# Side-chain changes in a minibinder against an ASCH domain

The target is an ASCH domain-containing protein from the Terrabacteria group.

Target sequence: MKVLSLMEPWGSLIKEKVKYIETRSWKTNYRGELYIHTSLKKIPKNDERIRELVNLLKDKDIKYGYIIAKCNLVDCIYMDEEFINKIKTENPTEYKCGEYAVGRYAWVLKDIRKIEPIQAKGHLGIWNY

Starting binder sequence: QKSMAQQLEEAMYADADELLQDALEHLSQAAGKRAGISELEVGSGDPAILARLEFTDDDLRRATARLSPSQARKFREAYEEFKRQQ

All structures and binding outcomes described here come from computer prediction rather than measurement.

## The binder's loop at position 66 and helix 3

Problem 1. Is R66H, in a binder loop, harmful or helpful?

Solution. Helpful, by prediction, and it joins the running best. Binder R66 forms a salt bridge with target E99 but lies against the equally positive target R104. Histidine gives up the bridge and still rests on R104, so relief of charge repulsion is a plausible reason. Elsewhere, binder Y13 loses its hydrogen bond to the target's G122 backbone.

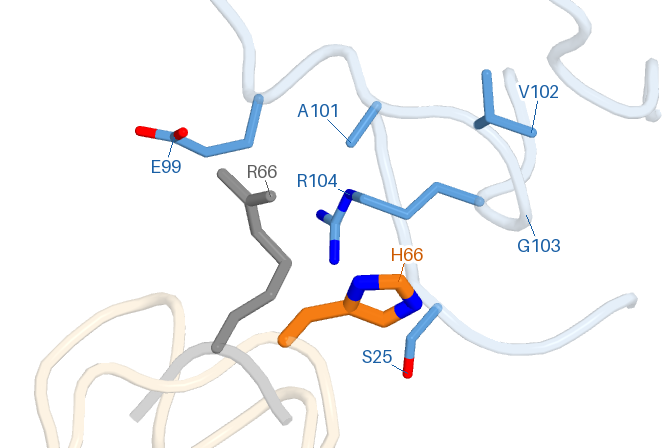
R66H near target E99 and R104, with the old side chain gray, the new one orange and target residues blue. Dashes in these pictures mark polar contacts in a single prediction; a bond that most other predictions lack is treated as absent in the text.

Problem 2. Is E39Y, in binder helix 3, a neutral change as far as binding goes?

Solution. No, it is predicted to be very detrimental and is dropped. Binder E39 lies against target W26 and T28, hydrogen bonding to T28 and the N29 backbone. With tyrosine, the binder cannot be placed reliably. A bulky, uncharged ring probably cannot reproduce the carboxylate's bonds.

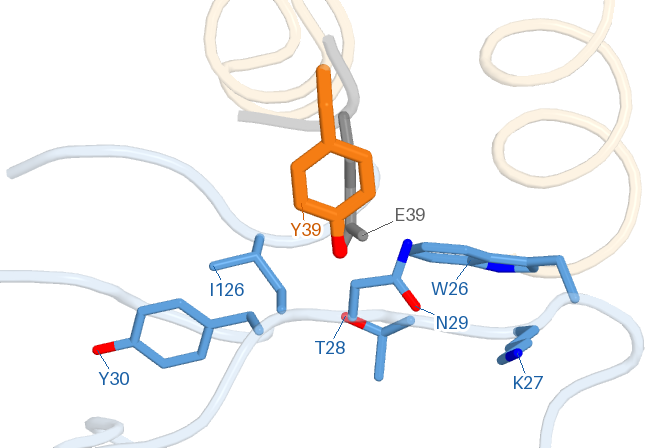
E39Y, laid onto the earlier design's pose, beside target W26, T28 and N29.

Problem 3. Does E39D, at the same binder position, leave binding intact?

Solution. No, it severely impairs predicted binding, so E39 stays. Aspartate keeps the charge and the hydrogen bond to target T28, but loses the packing and the bond to target N29. Being a carbon shorter, it seems to lack the reach.

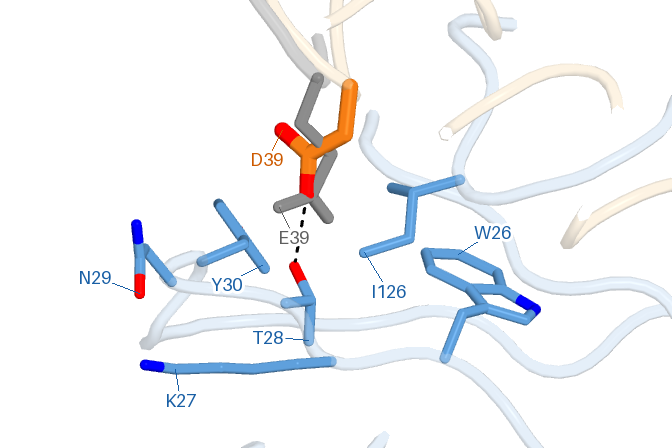
E39D beside target W26, T28 and N29.

Problem 4. Is G43V, further along binder helix 3, harmful or helpful?

Solution. Very harmful, the prediction suggests, and G43 stays. This glycine only grazes target L124, I126, W127 and N128, yet the valine variant has no dependable binding arrangement. Having no side chain may be what lets the helix approach so closely.

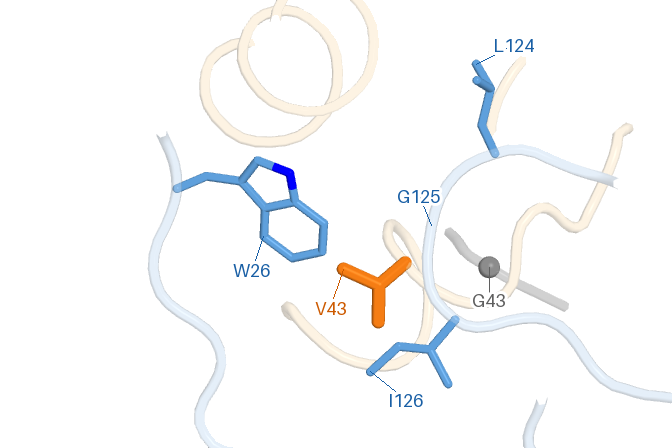
G43V near target L124, G125 and I126.

Problem 5. Is H66Y, back in the binder loop, neutral for binding?

Solution. Yes, about neutral as modelled, and the running best keeps H66. Like histidine, tyrosine leans on target R104. It also meets target S25 and A101 and hydrogen bonds to the V102 backbone, to no evident benefit. Shedding arginine's charge may matter more here than adding contacts.

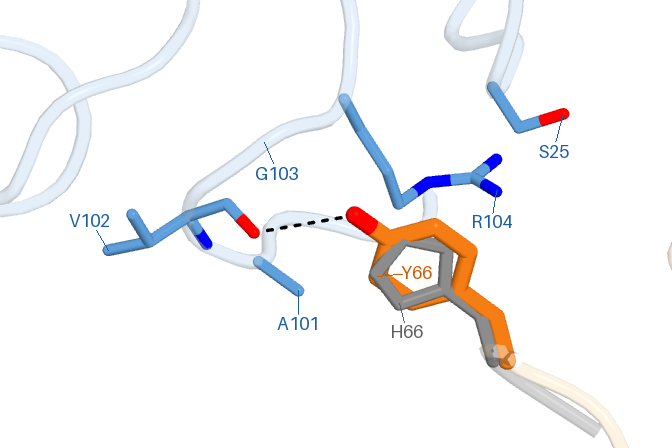
H66Y among target S25, A101, V102 and R104.

## Helices 2 and 3 beside target W26 and L124

Problem 6. Does E25K, in binder helix 2, leave binding intact?

Solution. No, computed binding suffers greatly, and E25 stays. The glutamate forms a salt bridge with target R24, hydrogen bonds to target W26 and the G125 backbone, and nestles against W26, L124 and G125. Lysine yields no trustworthy complex, probably because it faces R24 with a like charge and cannot accept hydrogen bonds.

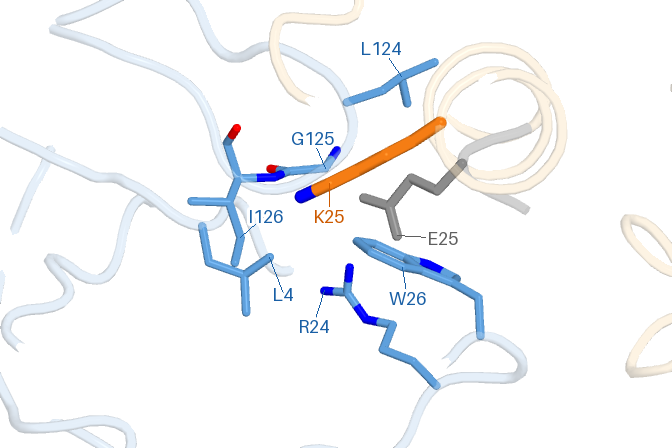
E25K, laid onto the earlier design's pose, among target R24, W26, L124 and G125.

Problem 7. Is E39S, in binder helix 3, harmful or helpful?

Solution. Very harmful, by prediction, and it is set aside. Serine merely brushes target W26 and T28, without glutamate's hydrogen bonds to T28 and N29. As with aspartate, a short polar side chain appears unable to span the gap.

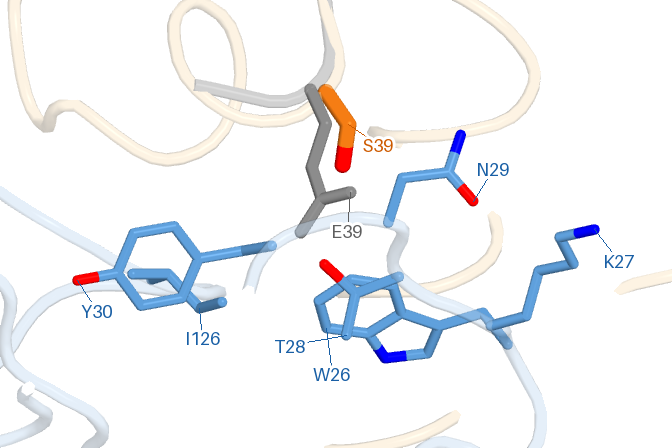
E39S beside target W26, T28 and N29.

Problem 8. Is L24I, in binder helix 2, a neutral change?

Solution. No, it is modelled as detrimental and is not kept. Leucine and isoleucine both rest against target L124, so the contacts do not explain the loss. Isoleucine branches next to the backbone, which generally suits a helix less well and may contribute.

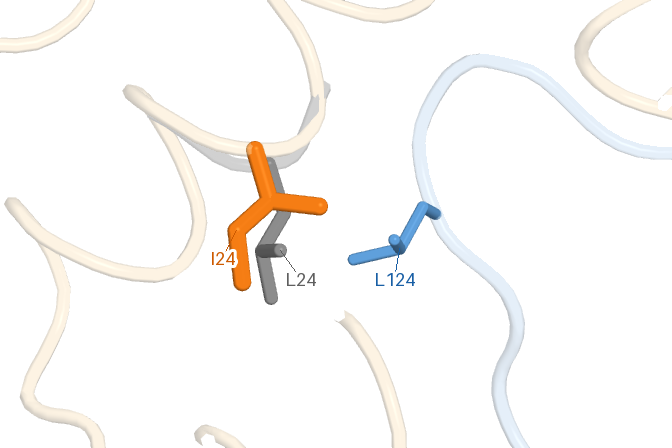
L24I beside target L124.

Problem 9. Does E39K, in binder helix 3, leave binding intact?

Solution. No, predicted binding is far poorer, and E39 again stays. The variant finds no convincing position on the target. Lysine has length, but its positive amine presumably cannot replace glutamate's carboxylate at target T28 and the N29 backbone. This site seems to need reach and a hydrogen bond acceptor together.

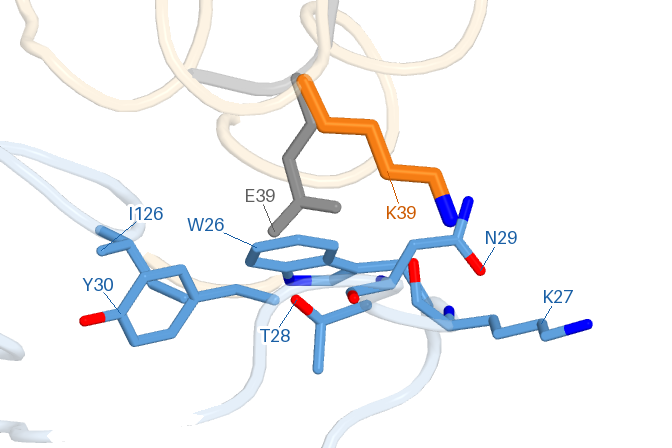
E39K, laid onto the earlier design's pose, near target K27, T28 and N29.

## The binder's loop at position 15 and the following helices

Problem 10. Is D15E, in the loop before binder helix 2, harmful or helpful?

Solution. Helpful, according to the prediction, and it enters the running best. Aspartate forms a salt bridge with target K41, whereas glutamate hardly meets it. Binder A16 now settles against K41, and binder Q21 loses its hydrogen bond to the target's S5 backbone. The loop may sit more comfortably, but these contacts do not clearly explain the gain.

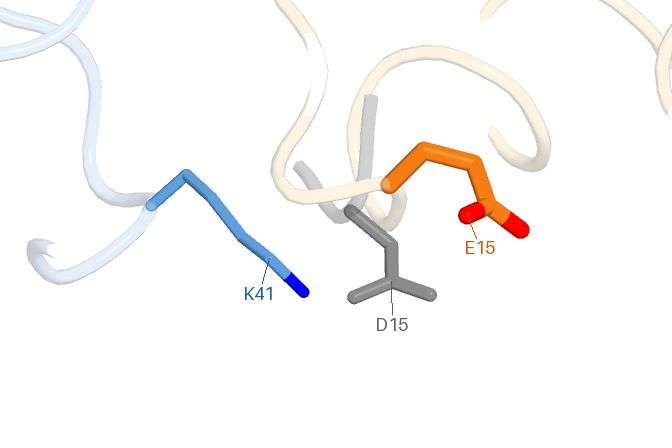
D15E beside target K41.

Problem 11. Is H26F, in binder helix 2, neutral as far as binding goes?

Solution. No, it is computed to be very detrimental, so H26 stays. Phenylalanine preserves histidine's packing against target S25 and W26 but cannot make its hydrogen bond to S25. Binder A16 also parts from target K41. The ring's polar nitrogens therefore seem important.

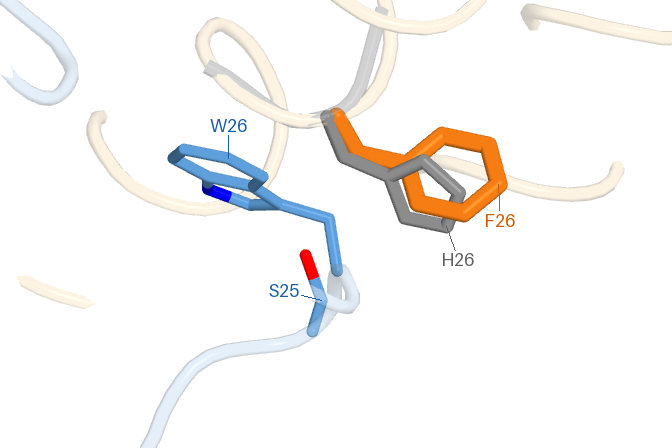
H26F beside target S25 and W26.

Problem 12. Does G43L, in binder helix 3, leave binding intact?

Solution. No, it badly impairs modelled binding and is discarded. Glycine skims target H123, L124, I126 and W127, while leucine leaves the binder's placement uncertain. Together with the valine round, this suggests too little room for a bulky side chain, however it branches.

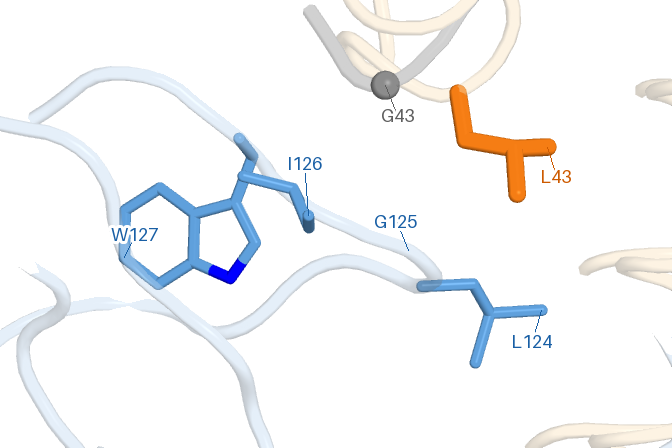
G43L near target L124, I126 and W127.

Problem 13. Is Q21Y, in binder helix 2, harmful or helpful?

Solution. Neither, by prediction, and the running best keeps Q21. Tyrosine fits against target M7 and L124, which glutamine scarcely reaches. Meanwhile binder E18 gains a hydrogen bond to the target's M7 backbone and trades a like-charged neighbour, target E99, for another, target E22. The added contacts bring no clear advantage.

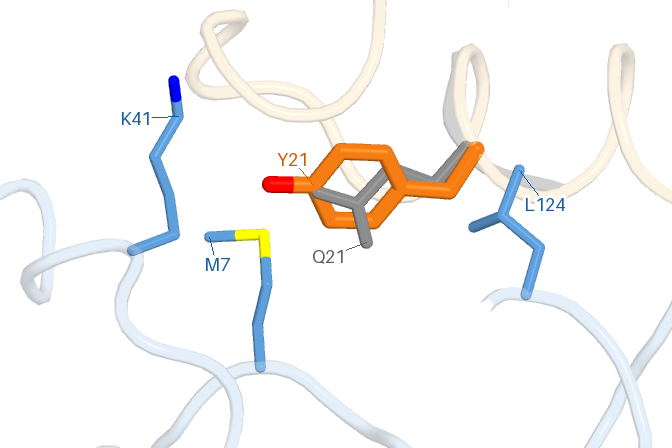
Q21Y near target M7 and L124.

Problem 14. Is D22K, also in binder helix 2, a neutral change?

Solution. No, it is expected to be highly detrimental, and D22 stays. Aspartate sits against target R24 and S25, hydrogen bonds to the side chain and backbone of S25, and pairs with the charge of target R104. Lysine gives no reliable complex, likely because the nearby arginines repel it.

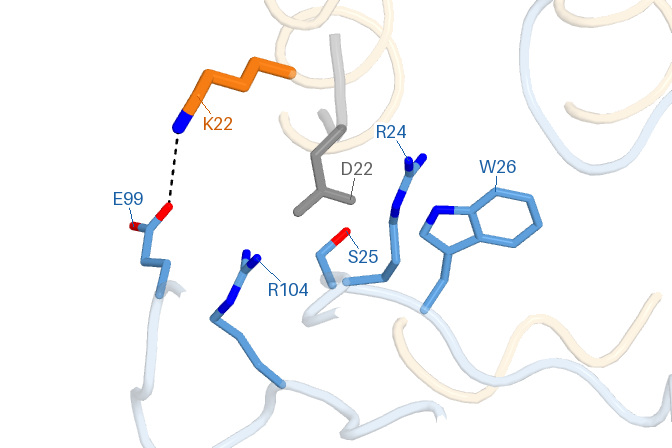
D22K among target R24, S25 and R104.

## The surface facing target L124

Problem 15. Does L24Y, in binder helix 2, leave binding intact?

Solution. Yes, and it improves predicted binding, joining the running best. Tyrosine lies against target L124 as leucine does, and its broad ring may cover that hydrophobic side chain better than leucine or isoleucine. Elsewhere, binder Y13 gains a hydrogen bond to the target's K121 backbone, while binder E18 loses its packing with target W10.

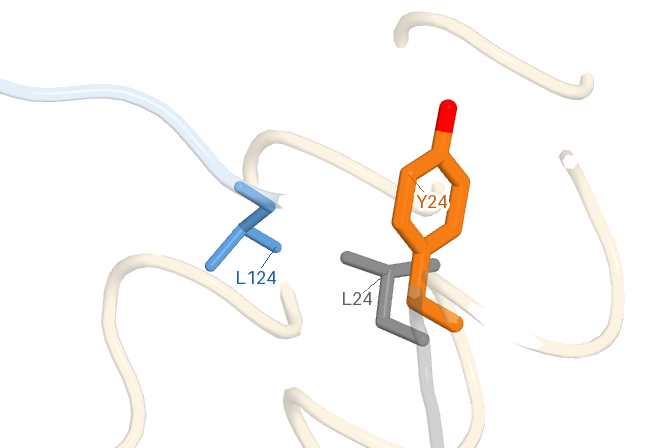
L24Y beside target L124.

Problem 16. Is E9Y, in binder helix 1, harmful or helpful?

Solution. Helpful, as computed, and it is kept. Both residues contact target L124, but an aromatic ring probably suits leucine better than a charged group does. Binder Y13 shifts its hydrogen bond from the backbone of target K121 to that of G122, binder E18 settles against target M7 and W10, and binder E39 loses its packing with target W26.

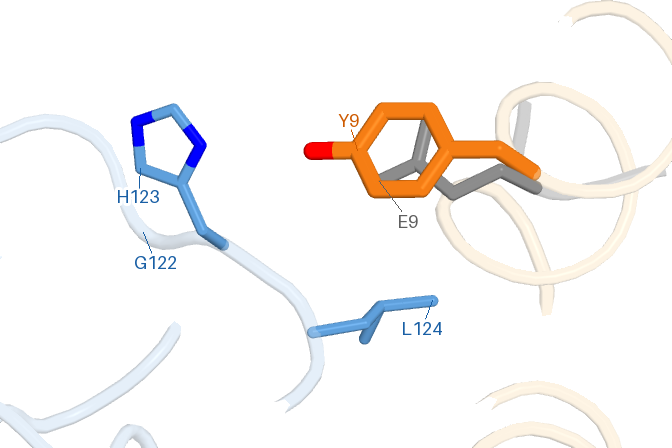
E9Y near target G122, H123 and L124.

## The whole interface

The overall best design carries R66H, D15E, L24Y and E9Y. It is predicted to bind far better than the start, with a confidently modelled interface.

Final binder sequence: QKSMAQQLYEAMYAEADELLQDAYEHLSQAAGKRAGISELEVGSGDPAILARLEFTDDDLRRATAHLSPSQARKFREAYEEFKRQQ

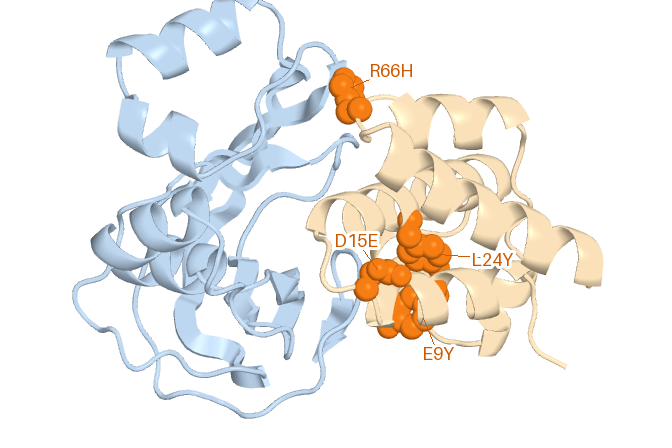
The final complex, with the target pale blue, the binder pale orange and side chains that differ from the start as orange spheres.

The predictions favor a polar core on the binder: acidic D22 and E25 facing target R104 and R24, H26 hydrogen bonding to target S25, and a full-length glutamate at 39 reaching target T28 and N29. Around it, they favor tyrosines at binder positions 9 and 24 against target L124, histidine or tyrosine over arginine at 66, glycine at 43 and, for unclear reasons, glutamate at 15.

They argue against lysine at binder positions 22, 25 or 39, shorter or aromatic replacements at 39, phenylalanine at 26, isoleucine at 24 and bulk at 43.